# Mutational analysis of a minibinder against an SPK domain-containing protein

The target was an SPK domain-containing protein from *Caenorhabditis bovis*.

Target sequence: MYQRRISEIIDSVRGLLCEYNFSSQQHRYFVRLAQHKTLVDSYIKLKPHLGRSEIMREYDRIFTQYREKAIRTFSILHVSMHMGQTMPEDFMWALDNDLYEMCKCFDAVVVQMRGSHANFLL

Starting binder: MKNYSPKQQLIVDTMHVKATELATDIIKDGRERGDSNKEIAEVVEDANRQLFSAADEMVEEVARQ

Modelled complex:
Amino acid sequence: MYQRRISEIIDSVRGLLCEYNFSSQQHRYFVRLAQHKTLVDSYIKLKPHLGRSEIMREYDRIFTQYREKAIRTFSILHVSMHMGQTMPEDFMWALDNDLYEMCKCFDAVVVQMRGSHANFLL
Amino acid sequence: MKNYSPKQQLIVDTMHVKATELATDIIKDGRERGDSNKEIAEVVEDANRQLFSAADEMVEEVARQ
Repeated sequence: MYQRRISEIIDSVRGLLCEYNFSSQQHRYFVRLAQHKTLVDSYIKLKPHLGRSEIMREYDRIFTQYREKAIRTFSILHVSMHMGQTMPEDFMWALDNDLYEMCKCFDAVVVQMRGSHANFLL
Repeated sequence: MKNYSPKQQLIVDTMHVKATELATDIIKDGRERGDSNKEIAEVVEDANRQLFSAADEMVEEVARQ
């Protein structure tokens, strides 16, 4: 089932290596924008399938907090991107951190699915 | 920590985006089928192993350029 899709993903990433599109700051900005979209879409899709435990409420709170912070940072950086200006490094670092915290929440969902419950059943 | 070139960082970050999309679909599909969390996690781990093995190969290929 997923083997064809895995191969398509690998081919897609390999194909992107041939493009000359952006400066390293522009690449960093657009990748962070893609990460934000993907994490938000994924979290929304997964929420109906996750429990309503205290742990999951905590992850939802943290995820939402950093989602909102990242949106504000993107709004600021969008002006720099539109004007072709150098991206302020402190805002780029803030974005990196916000996306990292969102990734940790997503990873915690996967860990909770494998983790302590699976250990108890082994 | 690795000192990745911009091209290497693009590979890793783009693969991470794609891996997240796939993992989400595996989880959603598995939960809808009633699969156990262990079964779902094993499929996600296998997919990630393949995707990031390929990303590592691409990173190494760029390093040789």

All structures and outcomes described here were computed rather than measured.

## Trial 1

The binder received alanine in place of Lys7, tyrosine in place of Asp13 and serine in place of Thr20, for a predicted loss against the starting design, the initial reference. Ala7 lacked the hydrogen bond to the backbone of target Leu17. Tyr13 exchanged a salt bridge with target Arg32 for contacts with Asp96 and Leu99, and Ser20 kept target Phe106 but lost Thr38. Any of these could have contributed.

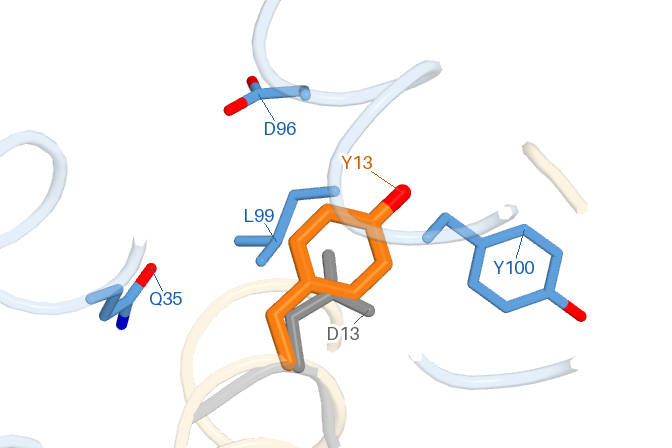
Tyrosine in place of Asp13 near target Asp96 and Leu99, with the old binder laid onto the new pose (old side chain gray, new orange, target blue). Throughout, dashed lines are the polar contacts of just the one model drawn; the text goes by what most predictions agree on, which may be fewer bonds.

## Trial 2

Asparagine in place of Asp25, leucine in place of Ala41 and phenylalanine in place of Glu45 produced a large predicted loss. The binder's salt bridges from Asp25 to target Arg5 and from Glu45 to target Arg114 both disappeared. New hydrophobic contacts with target Met113 and Val110 apparently could not compensate, although no mutation was tested alone.

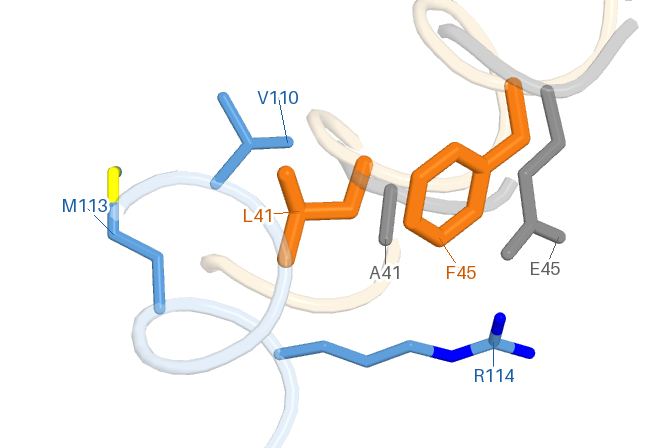
Leucine in place of Ala41 and phenylalanine in place of Glu45, beside target Val110, Met113 and Arg114.

## Trial 3

With tyrosine in place of Ile40, the binder was predicted to bind more weakly. Both side chains reached from the second helix to target Met113, so the contacts offered little explanation. The larger, more polar ring may have fitted that surface less well.

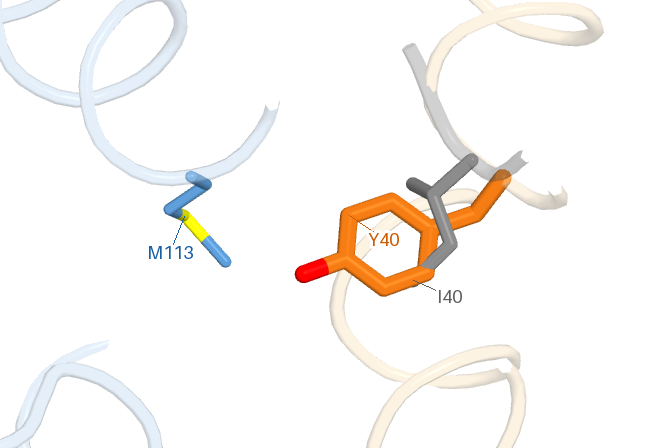
Tyrosine in place of Ile40, beside target Met113.

## Trial 4

A predicted loss followed from isoleucine in place of Thr24 and glutamate in place of Lys28. Lacking a hydroxyl, Ile24 could not keep the hydrogen bond to target Ser42, and it also lost contact with Leu46. Glu28 lay against target Lys45 instead of His49. The two effects could not be separated.

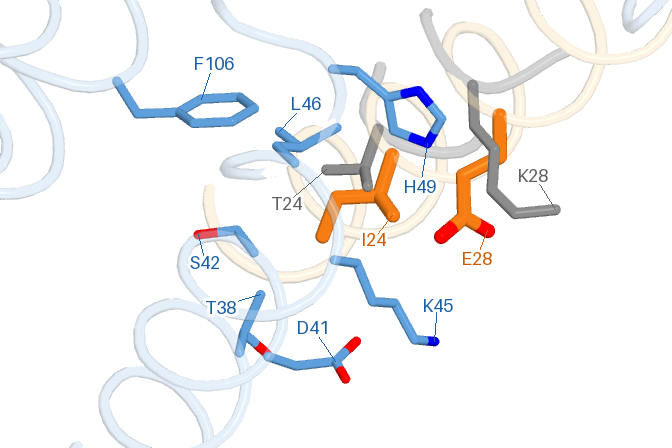
Isoleucine in place of Thr24 and glutamate in place of Lys28, near target Ser42, Lys45, Leu46 and His49.

## Trial 5

Leucine in place of His16 caused a large predicted loss. Histidine had rested against target Cys103, whereas leucine met Val110 in a shifted pose. Binder Thr20 lost target Phe106, and binder Asn37 and Ile40 lost Met113. A branched hydrophobic side chain here seemed to disturb the seating of both helices.

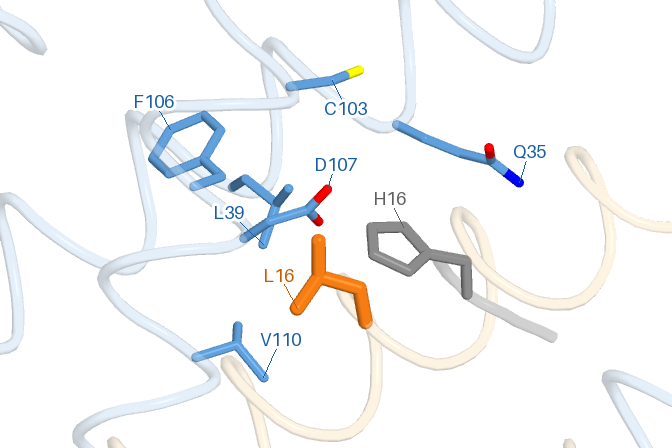
Leucine in place of His16, near target Cys103, Phe106 and Val110.

## Trial 6

Histidine in place of Lys28 gave a predicted gain, and this design became the reference. Lysine had simply touched target His49, while histidine hydrogen-bonded to it and also contacted Lys45. Binder Asp25 gained a salt bridge with that same target lysine. These added polar interactions plausibly accounted for the improvement.

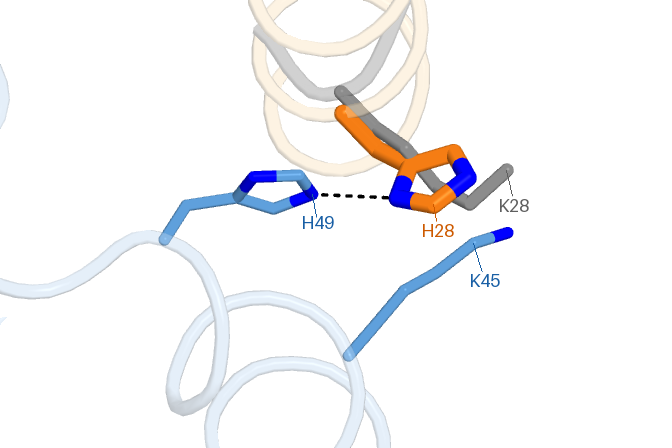
Histidine in place of Lys28, beside target Lys45 and His49.

## Trial 7

The binder with aspartate in place of Glu42 was predicted to bind more weakly than the new reference. Neither residue, on the second helix, made lasting contact with the target, so the contacts did not explain the result.

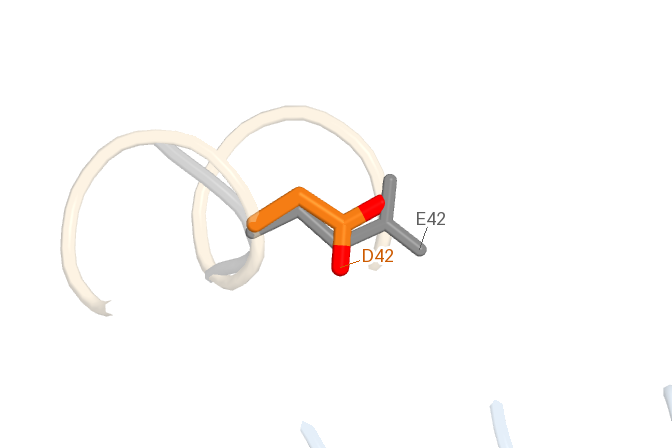
Aspartate in place of Glu42, with no target residue close enough to be drawn.

## Trial 8

Arginine in place of His16, lysine in place of His28 and aspartate in place of Glu42 together yielded a predicted gain, and all were carried forward. Arg16 only grazed target Cys103, and the restored Lys28 touched target His49 without the hydrogen bond. Asp42 now formed a salt bridge with target Arg114, although binder Lys38 also came near that positive charge.

Taken singly, Asp42 had been unfavorable and Lys28 inferior to histidine. This pointed to Arg16, or to an effect of the combination, but did not distinguish between them.

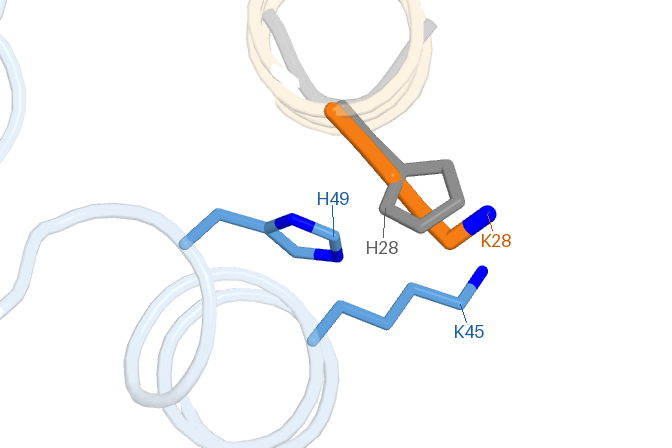
Lysine in place of His28, beside target Lys45 and His49.

## Trial 9

Aspartate in place of Asn37 left predicted binding about the same, and the reference stood. The two similarly shaped side chains both touched target Met113, and the added charge formed no salt bridge.

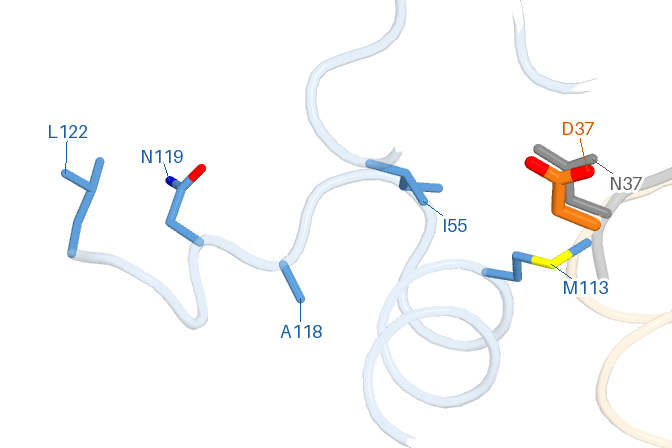
Aspartate in place of Asn37, near target Met113, Ala118 and Asn119.

## Trial 10

Methionine in place of Ile26 brought no clear predicted change and was not kept. It preserved the contact with target Tyr2, although binder Val43 lost its own. Either hydrophobic side chain appeared adequate beside this aromatic ring.

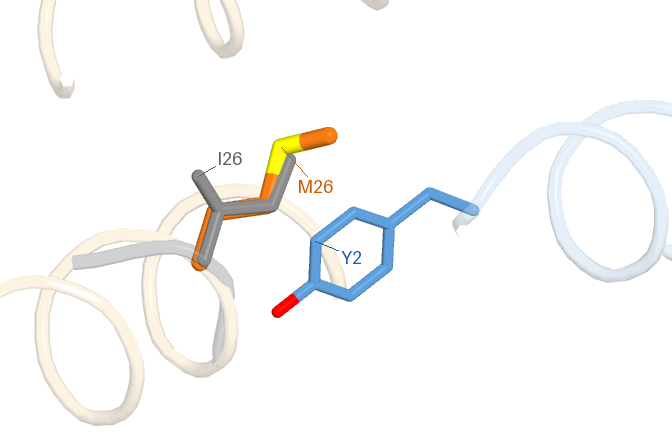
Methionine in place of Ile26, beside target Tyr2.

## Trial 11

Lysine in place of Arg31, glutamate in place of Asp42 and asparagine in place of Asp46 were together predicted to be neutral, leaving the reference unchanged. Lys31 still touched target His49 but lost the hydrogen bonds to the backbone of His49 and Leu122. Glu42 kept the bridge to target Arg114. Asn46 lost a marginal contact with target Gln3, which instead hydrogen-bonded to binder Gln50. Small effects may have cancelled.

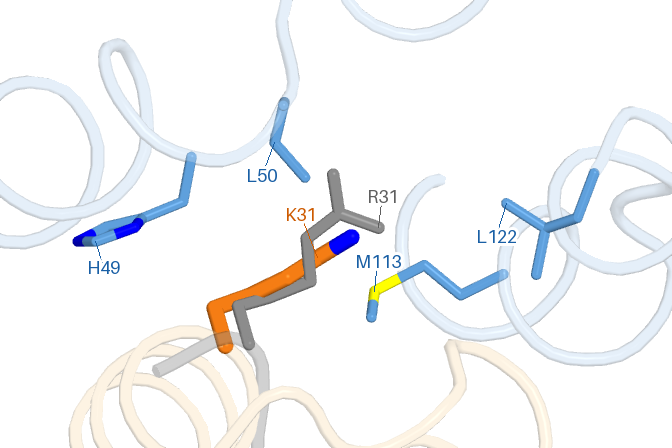
Lysine in place of Arg31, near target His49 and Leu122.

## Trial 12

Predicted binding hardly moved with isoleucine in place of Leu10, so leucine was retained. Leucine had touched target Leu16 and Phe22, while isoleucine kept Phe22 and reached His27 and Val31. This part of the first helix seemed able to trade one largely nonpolar set of contacts for another.

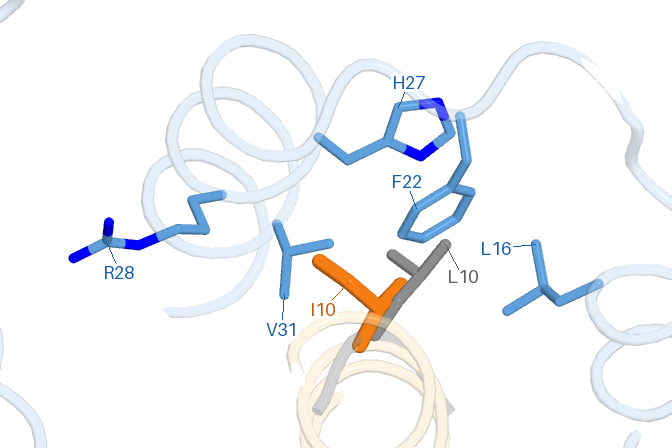
Isoleucine in place of Leu10, near target Leu16, Phe22, His27 and Val31.

## Trial 13

With glutamine in place of Lys18 and arginine in place of Asn48, the binder was predicted to bind more tightly and became the reference. Gln18 touched target Ile9 as lysine had. Asn48 had made no consistent contact, but the longer, positive arginine formed a salt bridge with target Asp107. Elsewhere, binder Leu10 gained target Leu17 and Tyr20, while binder Lys7 lost its hydrogen bond to Leu17. The new bridge was the likeliest cause, though it was not isolated.

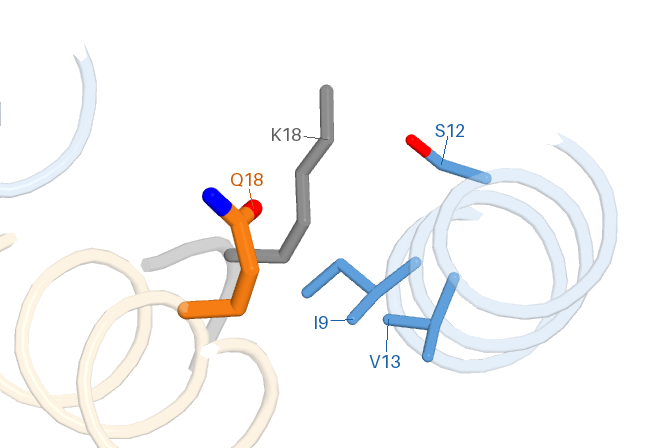
Glutamine in place of Lys18, near target Ile9, Ser12 and Val13.

## Trial 14

Phenylalanine in place of Arg31 and lysine in place of Asn37 made little predicted difference and were not adopted. Phe31 kept target His49 and added Met113, which Lys37 touched as asparagine had. Together with trials 9 and 11, this suggested that both binder positions were permissive.

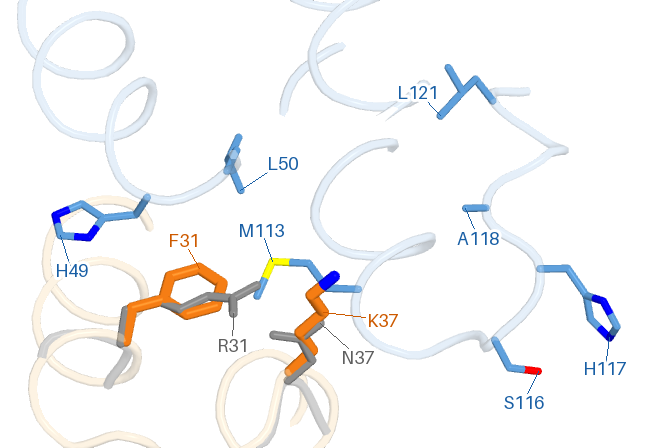
Phenylalanine in place of Arg31 and lysine in place of Asn37, near target His49 and Met113.

## Trial 15

Phenylalanine in place of Leu51 resulted in a predicted loss. Both residues lay against target Ile6, Ile9 and Ile10. With the ring present, however, binder Leu22 lost target Ile9 and binder Met58 lost Ile10, suggesting that the extra bulk displaced its neighbors from this hydrophobic patch.

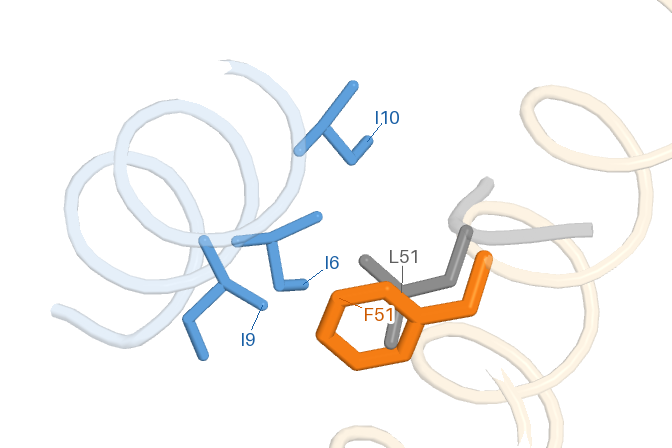
Phenylalanine in place of Leu51, beside target Ile6, Ile9 and Ile10.

## Trial 16

Given glutamine in place of Lys28 and methionine in place of Arg48, the binder was predicted to bind far more weakly. Gln28 still touched target His49, but uncharged Met48 lost the bridge to target Asp107 and found no stable partner. Binder Pro6 and Lys7 also lost target Phe22. The result supported a role for Arg48 without excluding an effect at position 28.

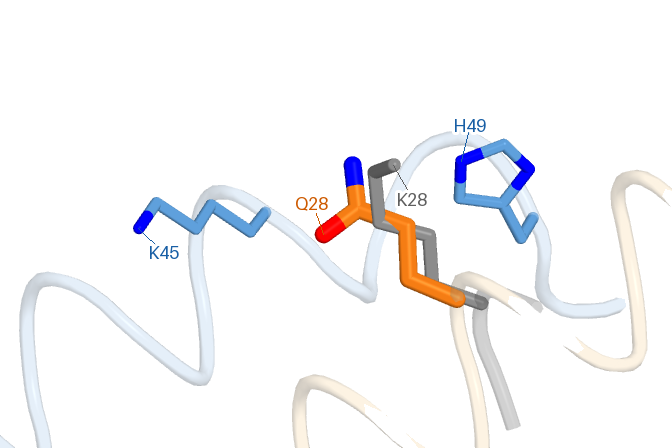
Glutamine in place of Lys28, beside target Lys45 and His49.

## The final design and the target's preferences

The best design overall came from trial 13. It differed from the start by Arg16, Gln18, Asp42 and Arg48, had a confidently modelled interface, and was predicted to bind far more tightly.

Final binder: MKNYSPKQQLIVDTMRVQATELATDIIKDGRERGDSNKEIADVVEDARRQLFSAADEMVEEVARQ

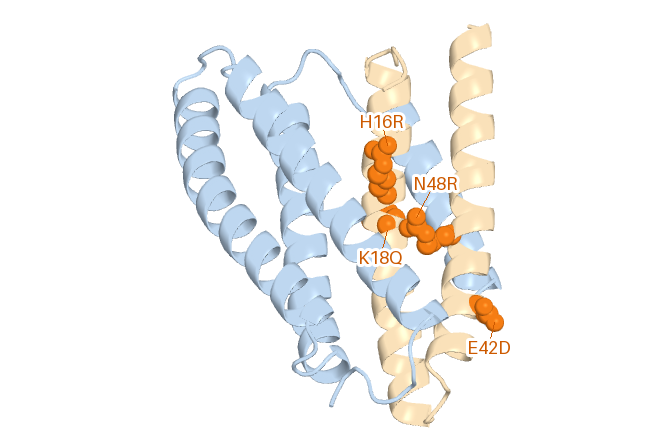
The final complex, with the target pale blue, the binder pale orange and the side chains that differ from the start as orange spheres.

The predictions favored a hydrophobic center with compact side chains. Binder Leu22, Leu51 and Met58 covered target Ile6, Ile9, Ile10 and Val13, while binder Leu10 and Ile11 met the patch around target Leu17. Binder Ile27 and Ile40 rested on target Met113. Several of these residues were never varied, but aliphatic exchanges were tolerated at binder positions 10 and 26, whereas aromatic rings at 40 and 51 were disfavored.

Around this center, the favored designs matched the target's charges: binder Arg48 faced Asp107, binder Asp25 faced Arg5 and Lys45, and an acid at binder position 42 faced Arg114. Arg48 had the most support, though only from paired mutations. Binder position 16, beside target Cys103, was best served by a polar residue such as arginine or histidine. Histidine at 28 helped when tested alone, and positions 31 and 37 allowed some freedom.

Above all, the predictions argued against leucine at binder position 16 and against combinations that removed the salt bridges to target Asp107 or to Arg5 and Arg114. More tentatively, they favored keeping the small hydroxyl-bearing Thr24 opposite target Ser42.